The target is a DUF3343 domain-containing protein from an Oscillospiraceae bacterium, and the sequence shown may be one domain of it. Its site is a helical face with neighbouring strand and loop residues.

Target sequence: MKYYIAVFSSITFANRIKKKLENSPGYITLMHTPMQLSEKGCSYSLRFKEDKLNSVIETAKMMNIKIVSIYTEDNNKYIKIQ

Starting antibody Fv: VH: EVQLLESGGRLVQPGGSLTLSCAASGFTFSNYFMSWLRQAPGKGLEWVSGIMLSGSLTYYAASVKGRFTISRDNSKNTLYLQMNSLTADDTAVYYCAKVKLVGIWKYAFDYWGQGTLVTVSS VL: DIQMTQSPSTLSASVGDRVNITCRASQSIDDDLAWYQQKPGKAPKFLMYKASTLHTGVPSRFSGSGSGTEFTLTISSLQPDDFATYYCQHYKSIPLTFGQGTKVEIK

Computed backbone of the complex, before any changes:
């Protein structure tokens, strides 16, 4: 099962997007960015599956929230896609 | 199985109008950005237009901007292309395509319909 | 706008041949490149993205390489199913543009 991790600069930004999207079917959760993905050590991420990828990106655009980076997570391996 | 089925292509006179439809099945249509592309007879592929989930954000190639309108009805799993002020240069097979996001604003097209032919001729 | 130019326009080959198709961008597109296969009368079929990442179900005889402005699609041992026209497409920015195509024909 492949997951996506979208990184944000603040918990407020990540949470606003999660709150907009959590009432639709599908997995989406707020978490601290995994340490291997963040040099700053204090960033927040949304974790979701492909069926939420388009909506996370659209919602961020509509709310004028920057997505810092996006990774895929597969078998405990992270691959940056943006 | 993802299926996309275009319809509405026909012969029209220059200056005319036409609406294309694309029926989608086999995936949750409302979760995916969609696009129209076209291919003139014997020619290569051209991106025409794209639309995000709610339909509030739309994008157009310069050659069709102002003349074409992309829209979607998520309750009917249908994508539309309204084409106005048609010219001979718009003669093509029109394809409906599902967007695969391969990054932020990075669009590939992983599933395509069979296409519908639009011919603009006197 | 970014122009994509493919070479050759037409390539004649036999089953079992190694085939290389080149795609050149008018400016750097990093690795923001996809490849498609199209047979006559059919819709394009998605082959790969990010210059070299195969789409699910694409045979391993297909491979891609390149970054910046020059890219290559390679078919290591041409099969009968591979006679088709191949298109590159950049996705660096809108507008999305395609190369003009490379037709692979039976010799």
């Amino acid at each position: 099962m492949k997951y996506y991790i979208a990184v944000f600069s603040s918990i407020t930004f990540a949470n606003r997007i999660k709150k907009k999207l959590e009432n639709s079917p599908g997995y989406i959760t707020l978490m601290h960015t995994p340490m291997q993905l963040s040099e700053k050590g204090c960033s927040y991420s949304l974790r979701f599956k492909e069926d939420k990828l388009n909506s996370v990106i659209e919602t961020a655009k509509m709310m004028n929230i920057k997505i810092v980076s996006i990774y895929t997570e597969d078998n405990n391996k992270y691959i940056k896609i943006q | 199985e993802v299926q996309l089925l275009e319809s509405g292509g026909r012969l029209v006179q220059p200056g005319g109008s036409l609406t294309l439809s694309c029926a989608a099945s086999g995936f949750t249509f409302s979760n995916y950005f969609m696009s129209w592309l076209r291919q003139a007879p014997g020619k290569g592929l051209e991106w025409v237009s794209g639309i995000m989930l709610s339909g509030s954000l739309t994008y157009y190639a310069a050659s069709v901007k102002g003349r074409f309108t992309i829209s979607r009805d998520n309750s009917k799993n249908t994508l539309y292309l309204q084409m106005n002020s048609l010219t001979a240069d718009d003669t093509a097979v029109y394809y409906c395509a599902k967007v695969k996001l391969v990054g932020i604003w990075k669009y590939a097209f992983d599933y395509w319909g069979q296409g519908t032919l639009v011919t603009v001729s006197s | 706008d970014i122009q994509m130019t493919q070479s050759p326009s037409t390539l004649s080959a036999s089953v079992g041949d190694r085939v290389n198709i080149t795609c050149r961008a008018s400016q750097s597109i990093d690795d923001d490149l996809a490849w498609y296969q199209q047979k006559p009368g059919k819709a394009p079929k998605f082959l790969m993205y990010k210059a070299s990442t195969l789409h699910t179900g694409v045979p391993s005889r297909f491979s891609g390489s390149g970054s910046g402005t020059e890219f290559t699609l390679t078919i290591s041992s041409l099969q009968p199913d591979d006679f088709a026209t191949y298109y590159c497409q950049h996705y660096k920015s809108i507008p999305l543009t395609f190369g003009q195509g490379t037709k692979v024909e039976i010799k």

All structures and binding outcomes here are computed predictions, not experimental measurements. Antibody residues are marked HC (heavy chain) or LC (light chain) and numbered sequentially along each chain; unmarked residues belong to the target. Each variant is compared with the parent sequence, the best design so far, and its mutations carry forward only where stated.

HC F33I + HC L53P + HC L101Y is likely very detrimental to binding. In the parent, all three residues lie against the target helix around N54, and HC L53 makes a backbone hydrogen bond to E58. Proline lacks a backbone NH and could break that bond, but the variant cannot be placed reliably enough to tell.

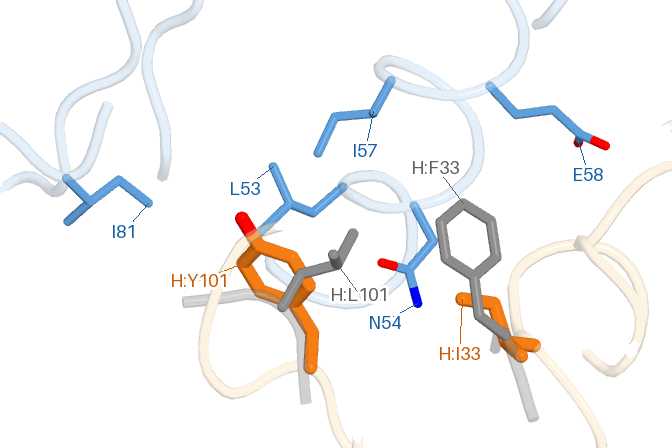
HC L101Y and HC F33I near target L53, N54, I57 and E58, with old side chains gray, new ones orange and target residues blue. In every panel, a dashed line is a polar contact in that particular model; only those that persist from model to model count as bonds in the text.

The HC W105F + LC H55Y variant's affinity probably rises above the parent's. HC F105 covers I57 and K61 as tryptophan did, suggesting that one ring is enough for their aliphatic surfaces. LC position 55 makes no stable target contact before or after, though either mutation could supply the gain. This becomes the parent sequence.

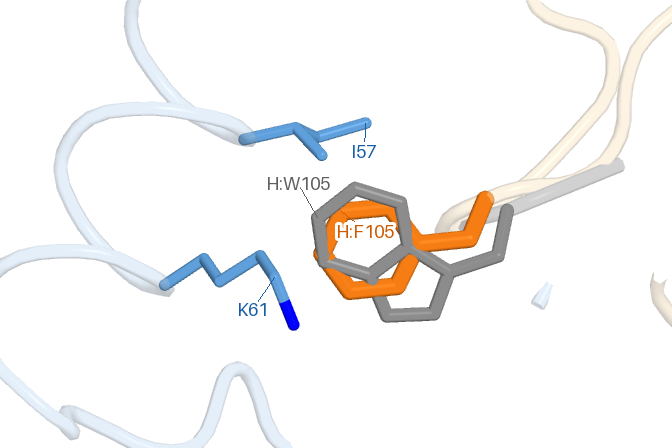
HC W105F beside target I57 and K61.

Predicted binding with HC N31D + HC Y32Q worsens sharply. HC D31 keeps the backbone hydrogen bond to N54, but HC Q32 loses tyrosine's light contact with E50 and D51, and the salt bridge from HC K100 to E50 disappears. That loss, and an added negative charge near an acidic patch, may outweigh new packing on I57 and S69.

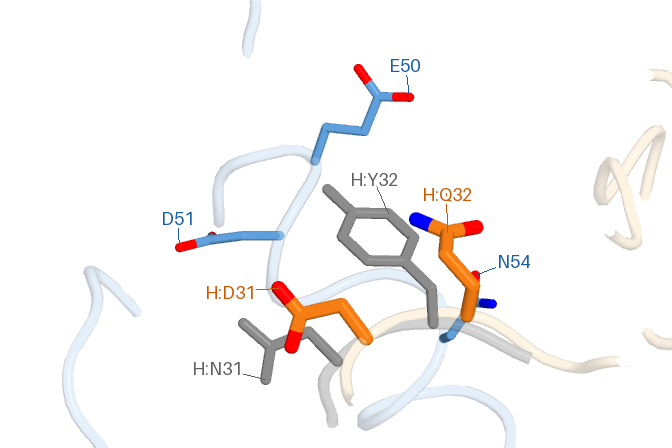
HC N31D and HC Y32Q near target E50, D51 and N54.

The modelled interaction between the target and the HC L53I + HC V99I + LC I94E variant benefits. HC I53 still rests on N54 and S55 and keeps its backbone bond to E58, while giving up leucine's packing there. The other two positions have no lasting target contact, so the contacts do not explain the gain. All three mutations enter the parent sequence.

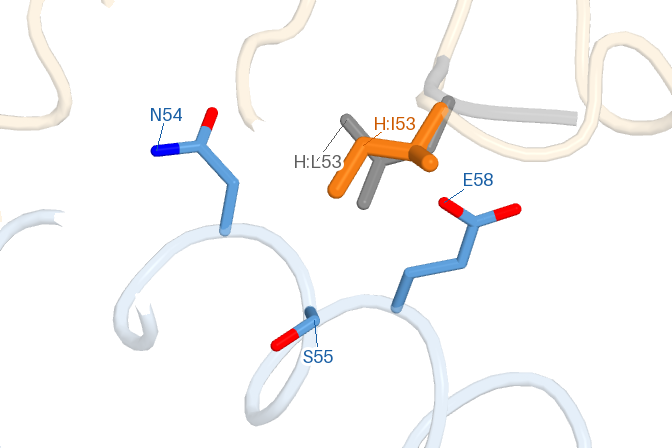
HC L53I with target N54, S55 and E58.

The predicted binding outcome for HC L101I + HC G103H + LC Y49H is a wash. HC I101 meets L53, N54 and I57 just as leucine does, consistent with their similar size and hydrophobicity. HC H103 packs against Q82 and HC Y32 gains a hydrogen bond to E50, but Q82 loses its backbone bond from HC I104 and its contact with HC K106. These changes may cancel, and the parent stays.

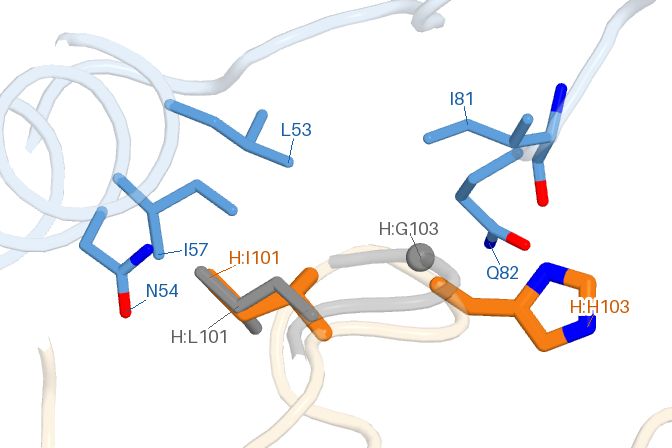
HC L101I and HC G103H among target L53, N54, I57, I81 and Q82.

The expected effect of HC Y32L + HC F33L + HC Y59H on binding is a large reduction. The parent's HC F33 sits against N54 and E58 and bonds to N54 through its backbone, whereas both tyrosines only graze the target. Loss of the phenyl ring is a plausible cause, although the variant has no dependable pose.

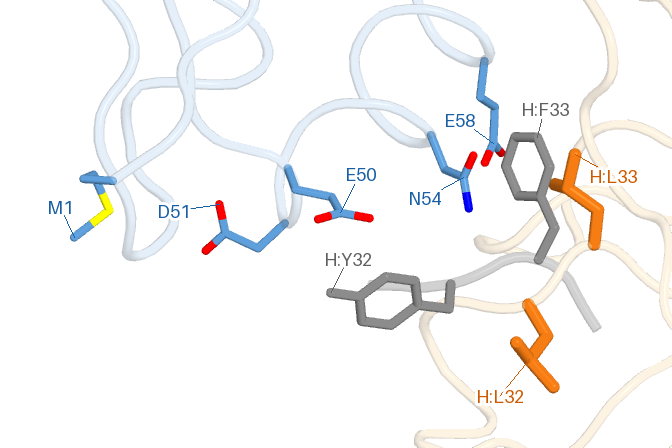
HC F33L and HC Y32L near target E50, D51, N54 and E58.

HC F33Y + HC L101I + HC I104L is likely highly detrimental to binding, and its placement is uncertain. HC L101I was tolerated earlier, so suspicion falls on the other two mutations. The added hydroxyl may crowd the helix, or leucine's different branching may fit poorly where HC I104 meets I67, I70 and Q82.

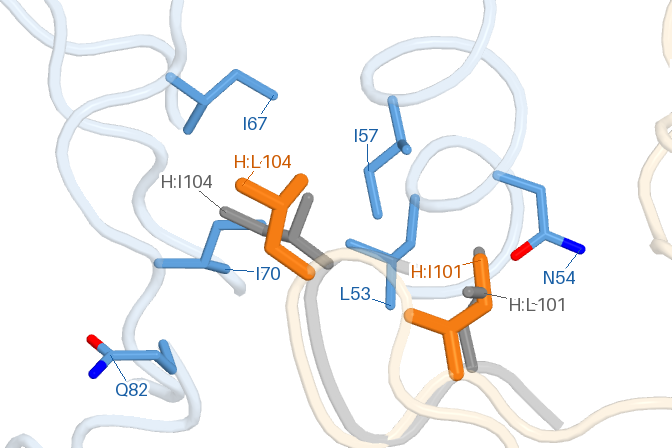
HC I104L and HC L101I with target L53, N54, I57, I67, I70 and Q82.

The HC S54Y + HC Y59F + HC I104W variant's affinity probably sinks far below the parent's. HC Y54 trades serine's side-chain hydrogen bond to E58 for packing against E58 and M62. HC W104 still reaches I67, I70 and Q82 but loses the backbone bond to Q82, and HC L101 leaves I57. Extra bulk appears to be a poor substitute for these hydrogen bonds.

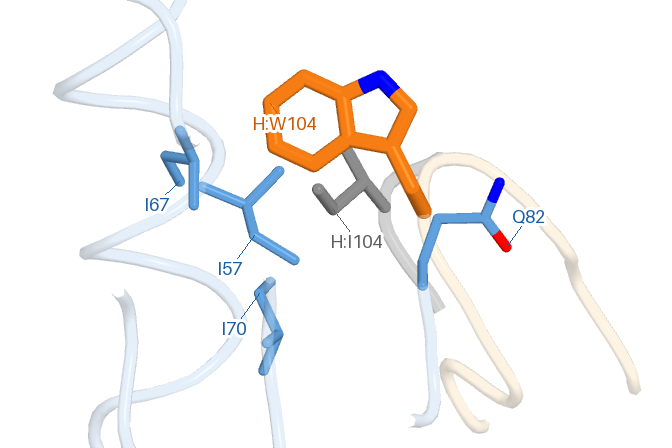
HC I104W beside target I57, I67, I70 and Q82.

Computed binding with HC F33N + HC S54H + HC K106Q worsens greatly. The mutations remove the ring lying on N54 and E58, the hydroxyl bonded to E58, and the lysine resting on Q82. With no trustworthy pose, their contributions cannot be separated.

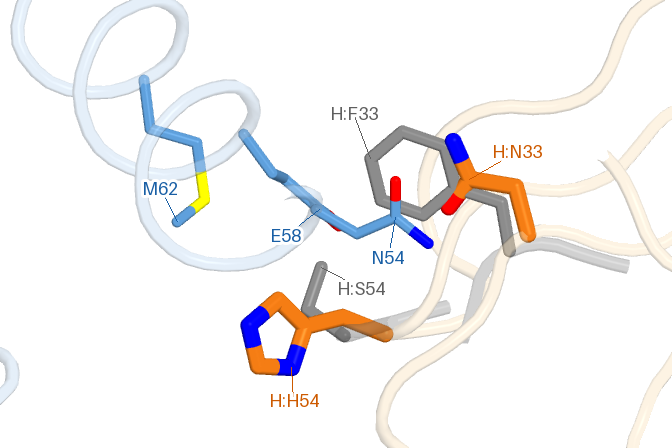
HC F33N and HC S54H near target N54, E58 and M62.

The predicted interaction with the HC I53N + HC S56K + HC F105Y variant is essentially unaffected. HC N53 swaps isoleucine's contacts for a hydrogen bond to S55, HC K56 reaches M62, and HC Y105 keeps the ring packing while bonding to the backbone of I57. HC I104 loses its backbone bond to Q82. The new contacts seem only to offset those lost, and the parent stays.

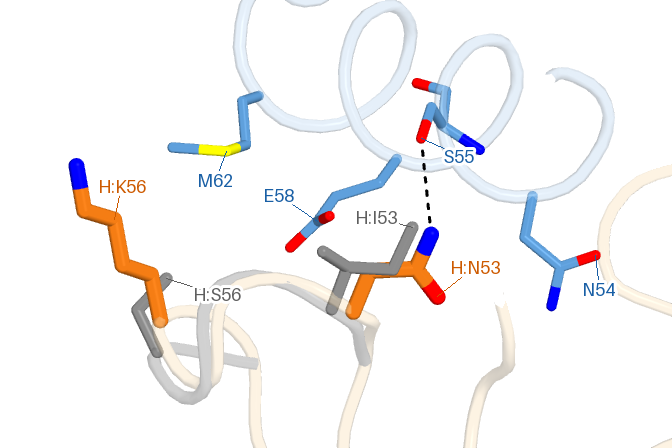
HC I53N and HC S56K with target N54, S55, E58 and M62.

The computed binding outcome for HC N31P + HC I53A + HC I104L is a large loss, with no reliable pose. Alanine offers less surface to N54 and S55, and proline may constrain the loop beside D51. HC I104L, at the I67 and I70 patch, again accompanies a steep drop, but is not tested alone.

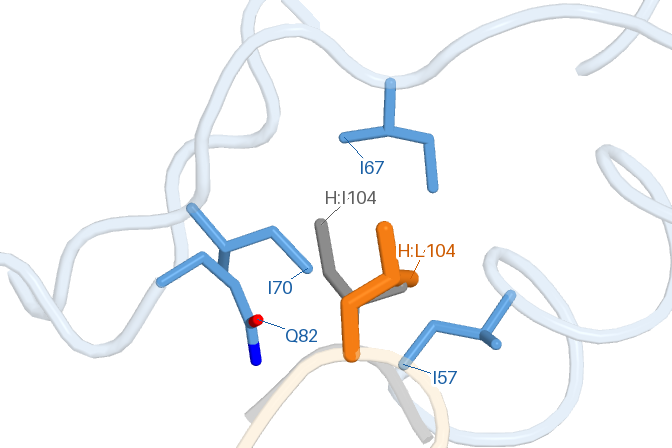
HC I104L beside target I57, I67, I70 and Q82.

The predicted effect of HC L101D + HC V102G on binding is a severe reduction. HC L101 lies against L53, N54 and I57, a largely hydrophobic spot where burying a carboxylate should be costly. HC V102 only brushes I81, but glycine may loosen the loop. Both explanations are tentative because the variant's position is unresolved.

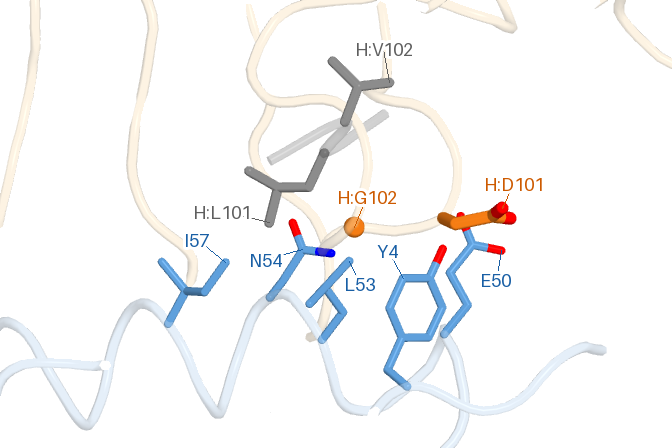
HC L101D and HC V102G laid onto the earlier design's pose, near target Y4, E50, L53, N54 and I57.

HC Y32G + HC I53V + HC L57H is likely strongly detrimental to binding. HC G32 no longer reaches E50 or D51, and HC V53 keeps its backbone bond to E58 but loses packing on N54 and S55. HC H57 gains a hydrogen bond to E58 while leaving K61, and HC L101 comes off N54. Thinner packing along the helix may outweigh the new bond.

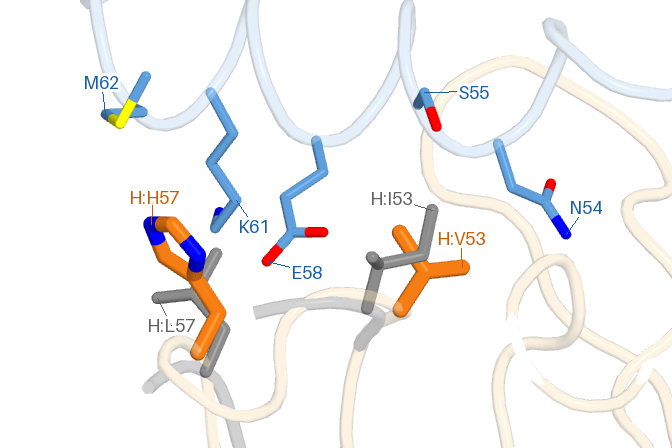
HC I53V and HC L57H along target N54, S55, E58, K61 and M62.

The HC M52G + HC Y107F + LC L96W variant's affinity probably rises above the parent's. Glycine gives up methionine's packing on E58, and HC I53 and HC L57 take it over, as though the loop now has room to settle. HC I104 also gains I57, while HC I53 leaves N54 and HC L101 leaves L53. The other two mutations make no stable target contact but may help indirectly. All three enter the parent sequence.

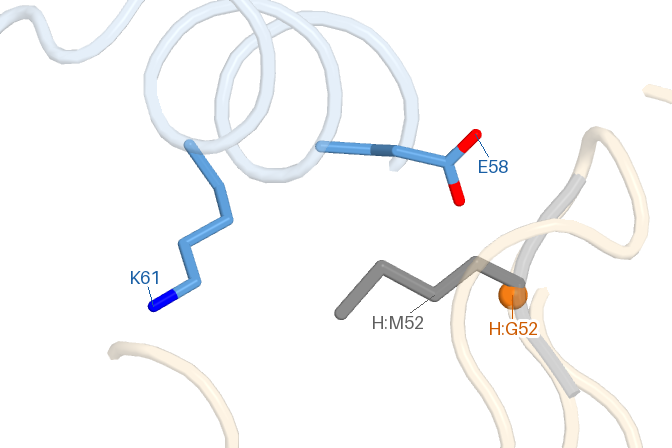
HC M52G near target E58 and K61.

Predicted binding with HC L101P + HC F105M worsens. HC P101 keeps N54 and picks up E50 and L53 but leaves I57, while HC M105 fails to hold the ring's contacts with I57 and K61. Uncovering hydrophobic I57 at both positions is a plausible cost.

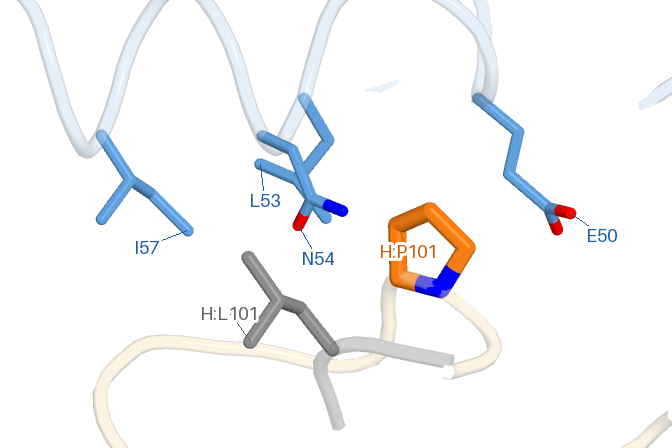
HC L101P with target E50, L53, N54 and I57.

The modelled interaction with the HC G52M + HC S54D variant suffers. Methionine returns to E58, and HC I53 and HC L57 stop packing there, supporting the idea that it takes their space. HC D54 replaces a hydrogen-bonding hydroxyl with a negative charge beside E58, which should repel it, and LC Y49 loses a hydrogen bond to K2. Either mutation could account for the drop.

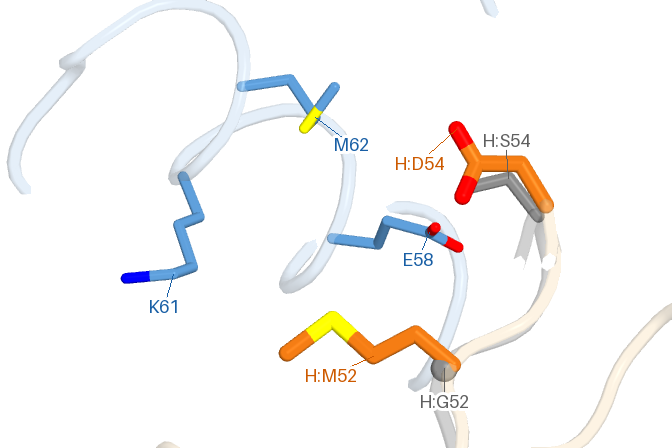
HC S54D and HC G52M near target E58, K61 and M62.

The expected binding outcome for HC F33W + HC I53V + HC S54K is a large loss. HC W33 adds contact with I57 and a hydrogen bond to E58, but HC V53 loses packing on S55 and E58. HC K54 forfeits serine's side-chain bond without forming a salt bridge. Contacts from HC L57 to M62, HC L101 to I57 and LC Y49 to K2 also go, suggesting that the larger residues disturb the fit.

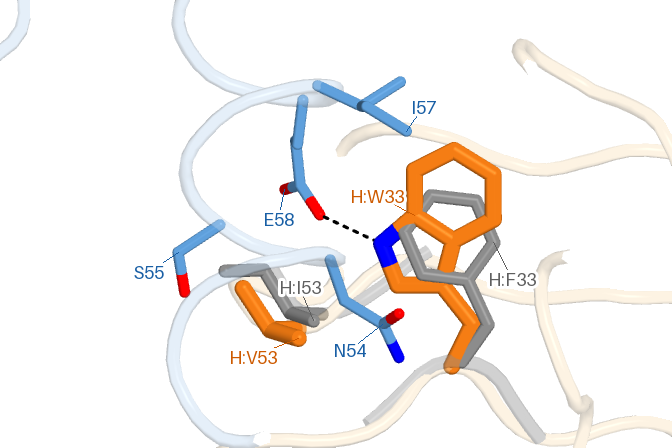
HC F33W and HC I53V with target N54, S55, I57 and E58.

The best design carries HC M52G + HC L53I + HC V99I + HC W105F + HC Y107F + LC H55Y + LC I94E + LC L96W. It is predicted to bind far better than the start, with a confidently modelled interface.

Final sequence: VH: EVQLLESGGRLVQPGGSLTLSCAASGFTFSNYFMSWLRQAPGKGLEWVSGIGISGSLTYYAASVKGRFTISRDNSKNTLYLQMNSLTADDTAVYYCAKIKLVGIFKFAFDYWGQGTLVTVSS VL: DIQMTQSPSTLSASVGDRVNITCRASQSIDDDLAWYQQKPGKAPKFLMYKASTLYTGVPSRFSGSGSGTEFTLTISSLQPDDFATYYCQHYKSEPWTFGQGTKVEIK

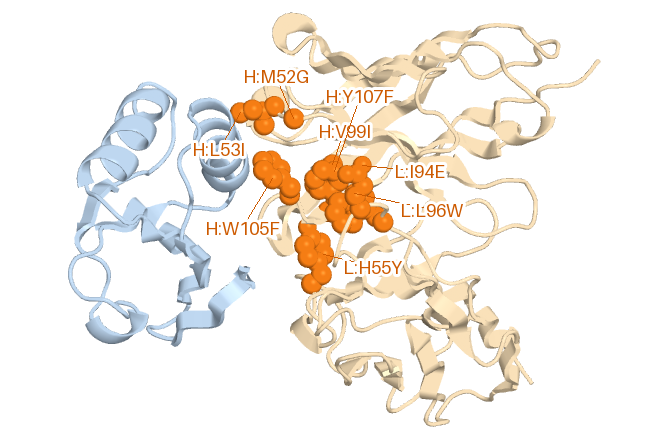
The final complex, with the target pale blue, the binder pale orange and side chains that differ from the start as orange spheres.

The predictions favor a heavy chain fitted closely around target N54, I57 and E58, although every mutation was tested with others and single-position preferences remain inferences. Around E58, they favor phenylalanine at HC 33, a small hydroxyl at HC 54, and aliphatic side chains at HC 53 and HC 57, with glycine at HC 52 leaving room. Over I57, I67 and I70, they favor leucine or isoleucine at HC 101, isoleucine at HC 104 and a single aromatic ring at HC 105. At the edge, HC K100 pairs with E50 and LC Y49 bonds to K2.

The predictions argue against replacing HC F33 or the lightly contacting HC Y32, placing bulk or charge at HC 54, and reshaping HC 104. They also disfavor acidic residues at HC 31 and HC 101, and shortening HC 53 to valine or alanine.